Student: The target is an Imm1 family immunity protein from Prauserella, and the site is a stretch of strands with neighbouring loops. The binder is an antibody Fv, numbered sequentially along each chain.

Target: MVALDAWYDHDGPTRVTTAAELDAVLDTVAAMSGPTLVAFNAADDPASAGLLNVGLDAERGVGVVHHAGRGRGYFSLGEASNVDTMLYYYMGSDTEFPPQSEIPVADVRRAAHEYFVNGALPASVIRWQRDERSTV

Starting design: VH: QVQLVQSGAEVKKPGASVKVSCKASGYKLADYWLGWFRQAPGQGLEWIGDIHPFTRLRNYNEIFKGKATMTADTSTNTAYMELSSLRSEDTAVYYCSRQTEEGAFGYWGQGTLVTVSS VL: DIQMTQRPDSLSASVGDRVTMSCKSSQSLFSKRNKRNALTWYQQKPGQPPKLLIYWASTRESGVPDRFSGSGSGTDFTFTISSLQPEDIATYYCQNLLYYPRTFGQGTKVEIK

Here is the predicted structure of the unmutated complex.
Amino acid sequence: MVALDAWYDHDGPTRVTTAAELDAVLDTVAAMSGPTLVAFNAADDPASAGLLNVGLDAERGVGVVHHAGRGRGYFSLGEASNVDTMLYYYMGSDTEFPPQSEIPVADVRRAAHEYFVNGALPASVIRWQRDERSTV
Amino acid sequence: QVQLVQSGAEVKKPGASVKVSCKASGYKLADYWLGWFRQAPGQGLEWIGDIHPFTRLRNYNEIFKGKATMTADTSTNTAYMELSSLRSEDTAVYYCSRQTEEGAFGYWGQGTLVTVSS
Amino acid sequence: DIQMTQRPDSLSASVGDRVTMSCKSSQSLFSKRNKRNALTWYQQKPGQPPKLLIYWASTRESGVPDRFSGSGSGTDFTFTISSLQPEDIATYYCQNLLYYPRTFGQGTKVEIK
Repeated sequence: MVALDAWYDHDGPTRVTTAAELDAVLDTVAAMSGPTLVAFNAADDPASAGLLNVGLDAERGVGVVHHAGRGRGYFSLGEASNVDTMLYYYMGSDTEFPPQSEIPVADVRRAAHEYFVNGALPASVIRWQRDERSTV
Repeated sequence: QVQLVQSGAEVKKPGASVKVSCKASGYKLADYWLGWFRQAPGQGLEWIGDIHPFTRLRNYNEIFKGKATMTADTSTNTAYMELSSLRSEDTAVYYCSRQTEEGAFGYWGQGTLVTVSS
Repeated sequence: DIQMTQRPDSLSASVGDRVTMSCKSSQSLFSKRNKRNALTWYQQKPGQPPKLLIYWASTRESGVPDRFSGSGSGTDFTFTISSLQPEDIATYYCQNLLYYPRTFGQGTKVEIK
């Protein structure tokens, strides 16, 4: 497990050192109005694990995940039937998540916990598509 | 006292690339969305895209996808926008602008004139 | 893309006059999340970058004189200068901040008679 900083407002960060603290942050973001992101980084070495951006839409029971390492980023990949882009809010602006990026909220939360445990791109419960907009 | 200072004017030939810099002071570049805009001579404003340097989330205007590339170096508090395959229609003043906490573009660089001529 | 149409393209008025201009969007700019309209107004003088005046359709940015105001909702917005001053000669732009792309209106140029 790695200590994390969680960023979802301008008063942050919120330190995460336990699984219960991680769930409390996710619950706080899920309770916000509309689809909303929280960004996580490793607290002691922010570059070590890459950035995990976690989006939650409690009303629809879904969310999104984006991981940004030193190279190309990745978006979560859900079912092919979802062809819509979706907007998730972060720090004063919405951002678009690509078609098919939404996955069940349970999978979003499992991916966040895997990142917390391993300090790396969560790979065991999430399929990924490349973020074609990012460069080094 | 938020300031955004952009790199100087550029003259380029068609087919070349240009990289415009935007150095932030008075705040951490990583903490806010930064937009890029252009304004052709005598024309209105056009949004190119925006980037959040911390999250590395990016939004591009569809007409600039594959042409514009936004990056940031948080260690130098400097953002960059590179345009490739320049054409005469890309002649414009290019601006960077930081969003306020309310999402509007409240802080602007001085602009960078890019002239593309053969 | 959402279209932003400003009227008039230009206007001429005397110092002290009340000046109004409109901005019409092709889609509603009402944000369900924020319960406000994501419409912004900027002032731009020649050779200068834009300056933010109004956000959320009617909220003045800090330090902006109270003679500047915005109103409207949905697709129809109005920007007003209650008493035109010589330093208000500029082009005024509206911008959509709800949809991508973040489209501007074409501008309304304000001149003194």

Tutor: All the structures and outcomes here are computed predictions, untested by experiment.

Student: Light-chain N34 has no steady contact with the target. With N to F at position 34, would predicted binding get stronger?

Tutor: Yes, much stronger, and this mutant becomes the working design. F34 rests against target Y89, so the gain probably comes from burying aromatic surface.

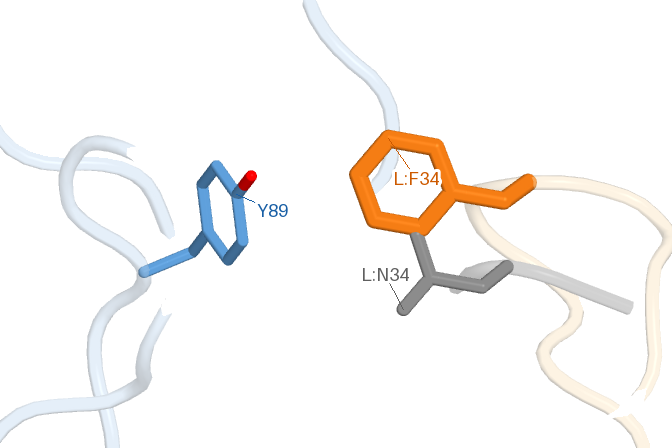
Light-chain N to F at position 34 beside target Y89, with the old side chain gray, the new one orange and target residues blue. Only one of the repeated predictions is pictured each time, with dashes for its possible hydrogen bonds; the discussion ignores those that don't recur across predictions.

Student: Heavy-chain R56 touches target A68 and hydrogen-bonds to the G69 and G71 backbone, while heavy-chain L57 meets target N53, H66 and T95. What follows from R to Y at position 56 with L to D at position 57?

Tutor: Greatly reduced predicted binding, so neither is kept. Neither new residue can be placed reliably. Lost hydrogen bonds or a buried charge could be responsible.

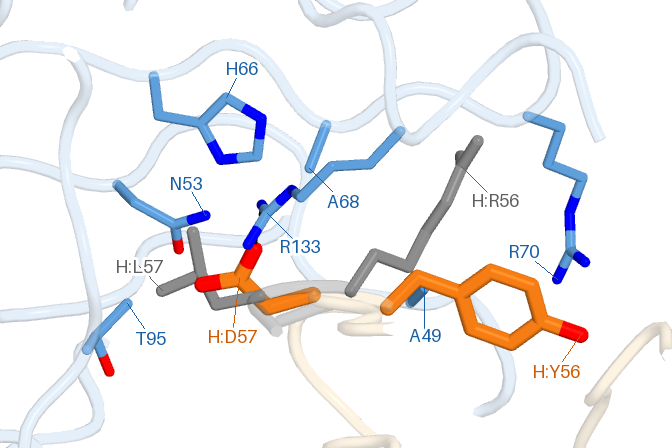
Heavy-chain R to Y at position 56 and L to D at position 57, with target N53, H66, A68 and T95.

Student: Heavy-chain D50 only grazes target S93. Is D to G at position 50 an upgrade?

Tutor: No, it's a predicted sideways move, and D50 stays. Glycine makes no lasting contact, and despite added contacts elsewhere, the change seems to matter little.

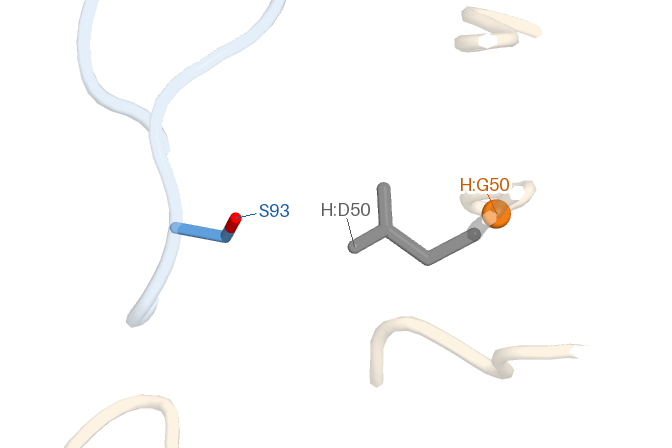
Heavy-chain D to G at position 50, with target S93.

Student: Heavy-chain F54 lies against target W7, N41 and L51. Would F to Y at position 54 strengthen binding, together with heavy-chain L to V at position 57, beside target N53, H66 and T95?

Tutor: No, it is predicted to weaken sharply, and both are dropped. Y54 adds a hydrogen bond to target N41, while V57 loses target N53. Valine may underfill its space, or the hydroxyl may be costly to bury.

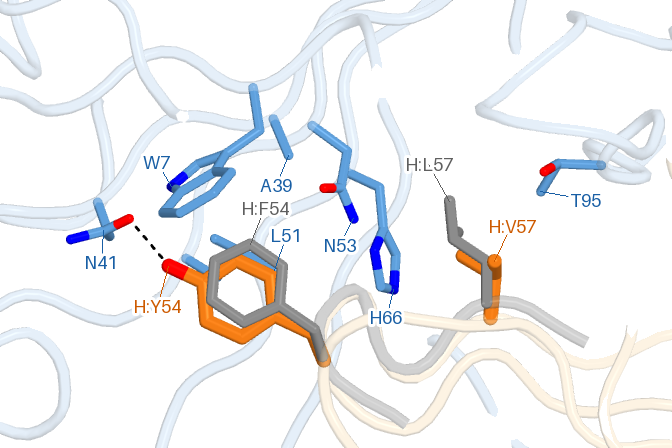
Heavy-chain F to Y at position 54 and L to V at position 57, with target W7, N41, N53 and H66.

Student: Heavy-chain H52 touches target Y90. What comes of H to A at position 52, paired with that same F to Y at position 54?

Tutor: Reduced binding in the prediction, so the working design stands. A52 still reaches target Y90, and Y54 hydrogen-bonds to target W7 and N41 but leaves L51. Both tyrosine mutants suggest polar bonds are no sure gain here, though neither isolates that change.

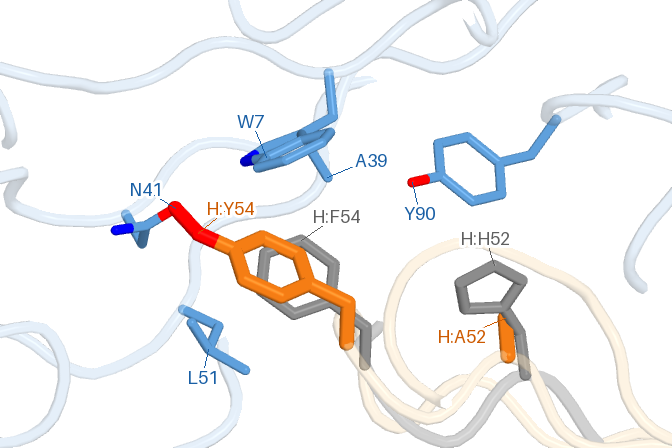
Heavy-chain H to A at position 52 and F to Y at position 54, with target W7, N41, L51 and Y90.

Student: Light-chain R33 hydrogen-bonds to target T36 and the S33 and P35 backbone, and leans on S33, G34 and Y89. Is R to N at position 33 an upgrade?

Tutor: No, it's a large predicted downgrade, and R33 stays. Asparagine's placement is uncertain; it is probably too short to reproduce that network.

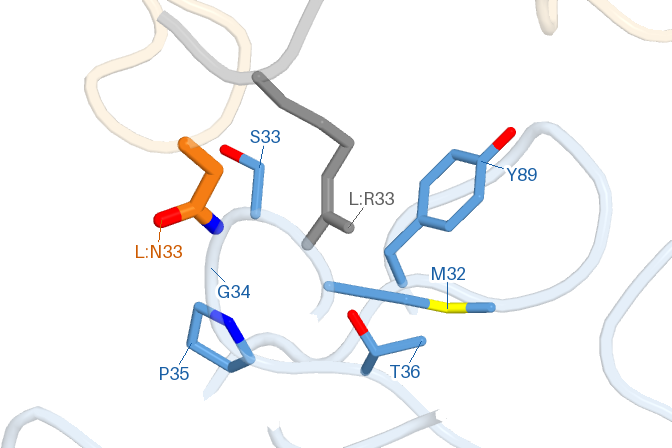
Light-chain R to N at position 33, with target S33, P35, T36 and Y89.

Student: Heavy-chain N59 hydrogen-bonds to the backbone of target D94 and E96 and touches T95. Would binding strengthen with N to D at position 59, plus light-chain R to Y at position 33, in the network just described?

Tutor: No, modelled binding weakens greatly, and neither is kept. Neither residue has a dependable position. Both changes remove hydrogen-bond donors, which may matter, but their effects can't be separated.

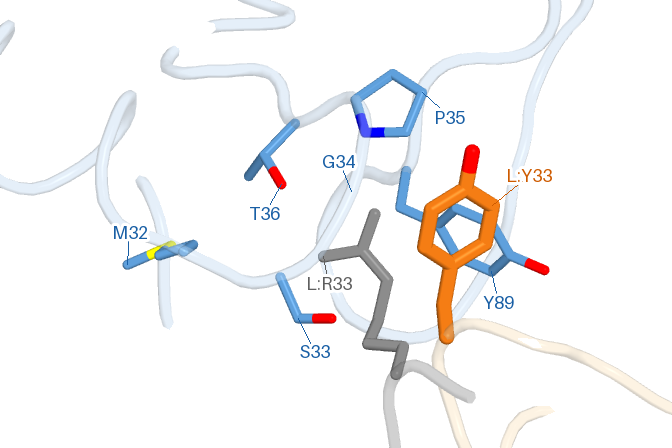
Light-chain R to Y at position 33, with target S33, P35, T36 and Y89.

Student: Back at heavy-chain L57, against target N53, H66 and T95, what is the consequence of L to Y at position 57?

Tutor: Much weaker predicted binding, so leucine remains. Tyrosine additionally reaches target L37, F75 and F97 and hydrogen-bonds to H66. However, heavy-chain N59 loses target T95, and light-chain Y100 loses target L87. The larger ring may shift the wider interface.

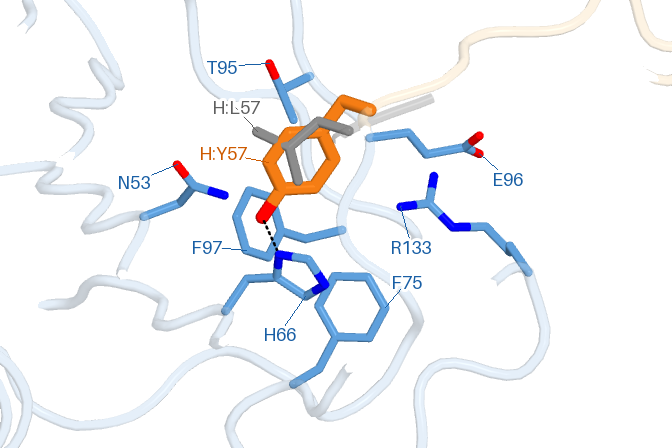
Heavy-chain L to Y at position 57, with target N53, H66, F75, T95 and F97.

Student: Light-chain R102 hydrogen-bonds to target S93. Is R to L at position 102 an upgrade?

Tutor: No, it's a predicted downgrade and is set aside. Leucine holds no steady contact, probably because this spot needs a long, polar side chain.

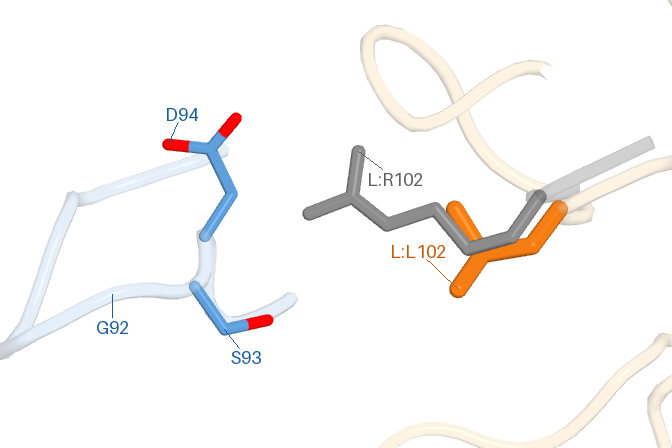
Light-chain R to L at position 102, with target G92, S93 and D94.

Student: Heavy-chain R56 holds target A68, G69 and G71. Would R to G at position 56, alone, strengthen binding?

Tutor: No, computed binding falls steeply, so arginine stays. Glycine merely brushes target H66. This single change suggests that arginine's grip on the target backbone matters.

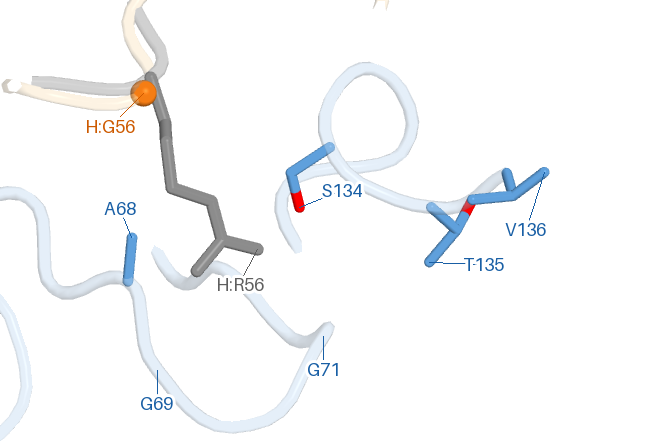
Heavy-chain R to G at position 56, with target A68, G69 and G71.

Student: Light-chain Y100 sits against target L87 and D94, hydrogen-bonding to S93 and the D94 backbone. What does Y to F at position 100 do?

Tutor: It enhances predicted binding and joins the working design. F100 gives up those hydrogen bonds but touches target L87, D94 and E96. Perhaps the ring settles better without a hydroxyl to accommodate.

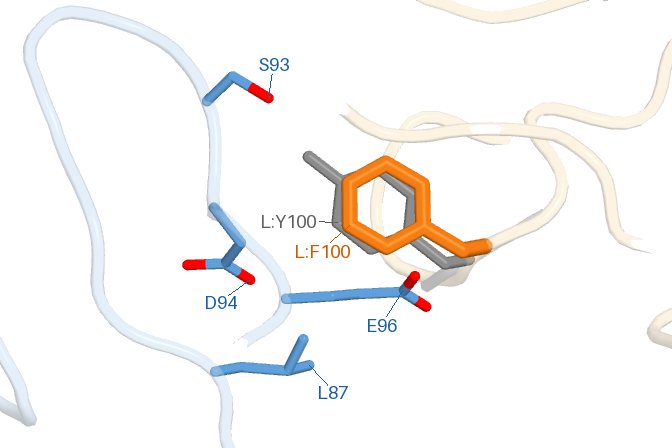
Light-chain Y to F at position 100, with target L87, S93, D94 and E96.

Student: Light-chain R33 still bonds to target S33, P35 and T36. Is R to M at position 33 an upgrade?

Tutor: No, it's a severe predicted downgrade, and is discarded. Methionine preserves the packing against target S33, G34 and Y89 but none of the hydrogen bonds, suggesting that packing alone is insufficient.

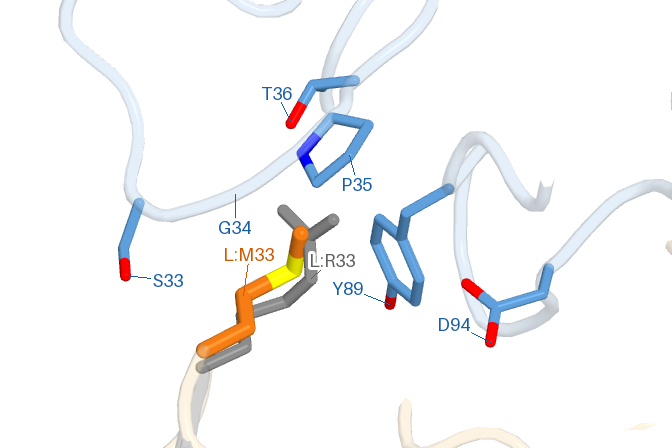
Light-chain R to M at position 33, with target S33, G34, P35, T36 and Y89.

Student: Heavy-chain E101 touches target H10. Would E to K at position 101 strengthen binding?

Tutor: No, predicted binding stays about the same, and E101 remains. Lysine also touches target H10, so charge seems unimportant there.

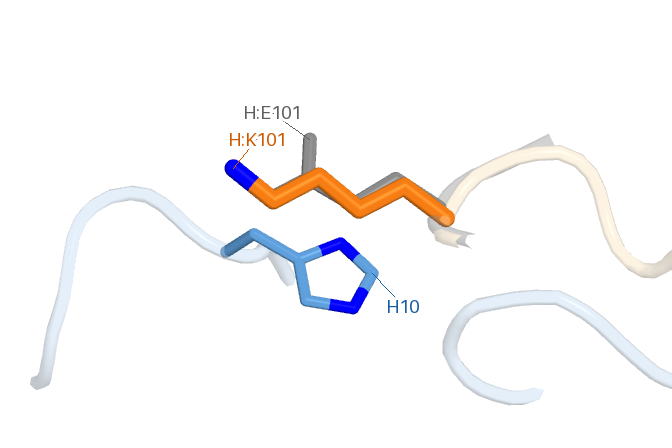
Heavy-chain E to K at position 101, with target H10.

Student: Heavy-chain W33 hydrogen-bonds to the target Y90 backbone and touches S93 and T95. Heavy-chain T55 meets target N53 and Y90, bonding to N53 through its own backbone. What follows from W to K at position 33 with T to V at position 55?

Tutor: Enhanced predicted binding, and both are kept. K33 forms a salt bridge with target D94 and hydrogen-bonds to its backbone, while V55 retains threonine's contacts. Heavy-chain F54 trades target A39 and N41 for Y90. The charge pair or valine's more hydrophobic surface could explain the gain; neither is tested alone.

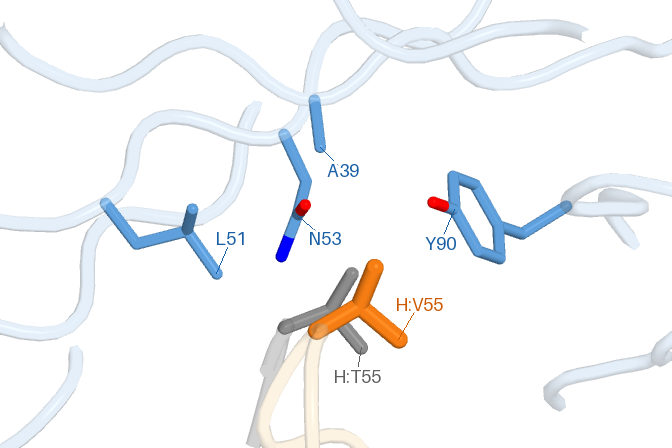
Heavy-chain T to V at position 55, with target A39, L51, N53 and Y90.

Student: Which design comes out best overall?

Tutor: This last mutant, predicted to bind far better than the start. It carries light-chain F34 and F100 with heavy-chain K33 and V55.

Final design: VH: QVQLVQSGAEVKKPGASVKVSCKASGYKLADYKLGWFRQAPGQGLEWIGDIHPFVRLRNYNEIFKGKATMTADTSTNTAYMELSSLRSEDTAVYYCSRQTEEGAFGYWGQGTLVTVSS VL: DIQMTQRPDSLSASVGDRVTMSCKSSQSLFSKRFKRNALTWYQQKPGQPPKLLIYWASTRESGVPDRFSGSGSGTDFTFTISSLQPEDIATYYCQNLLYFPRTFGQGTKVEIK

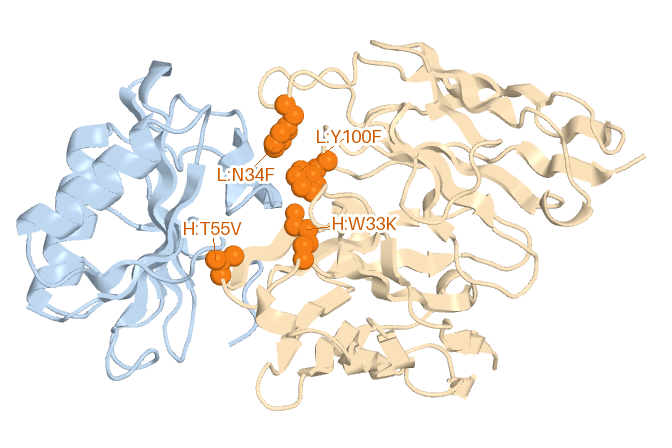
The final complex, with the target pale blue, the binder pale orange and side chains that differ from the start as orange spheres.

Student: What does this target want from a binder?

Tutor: The predictions favor arginines at light-chain 33 and heavy-chain 56 to hydrogen-bond with the target's loop backbone. They favor phenylalanines at light-chain 34 and 100, against target Y89 and L87, and a medium-sized leucine at heavy-chain 57. Near target D94, they favor positive charge from light-chain R102 and possibly heavy-chain K33, which is supported only alongside heavy-chain V55.

They argue against replacing those arginines, putting a bulky ring at heavy-chain 57 and, less certainly, adding a hydroxyl to heavy-chain F54. Extra contacts alone don't guarantee stronger predicted binding.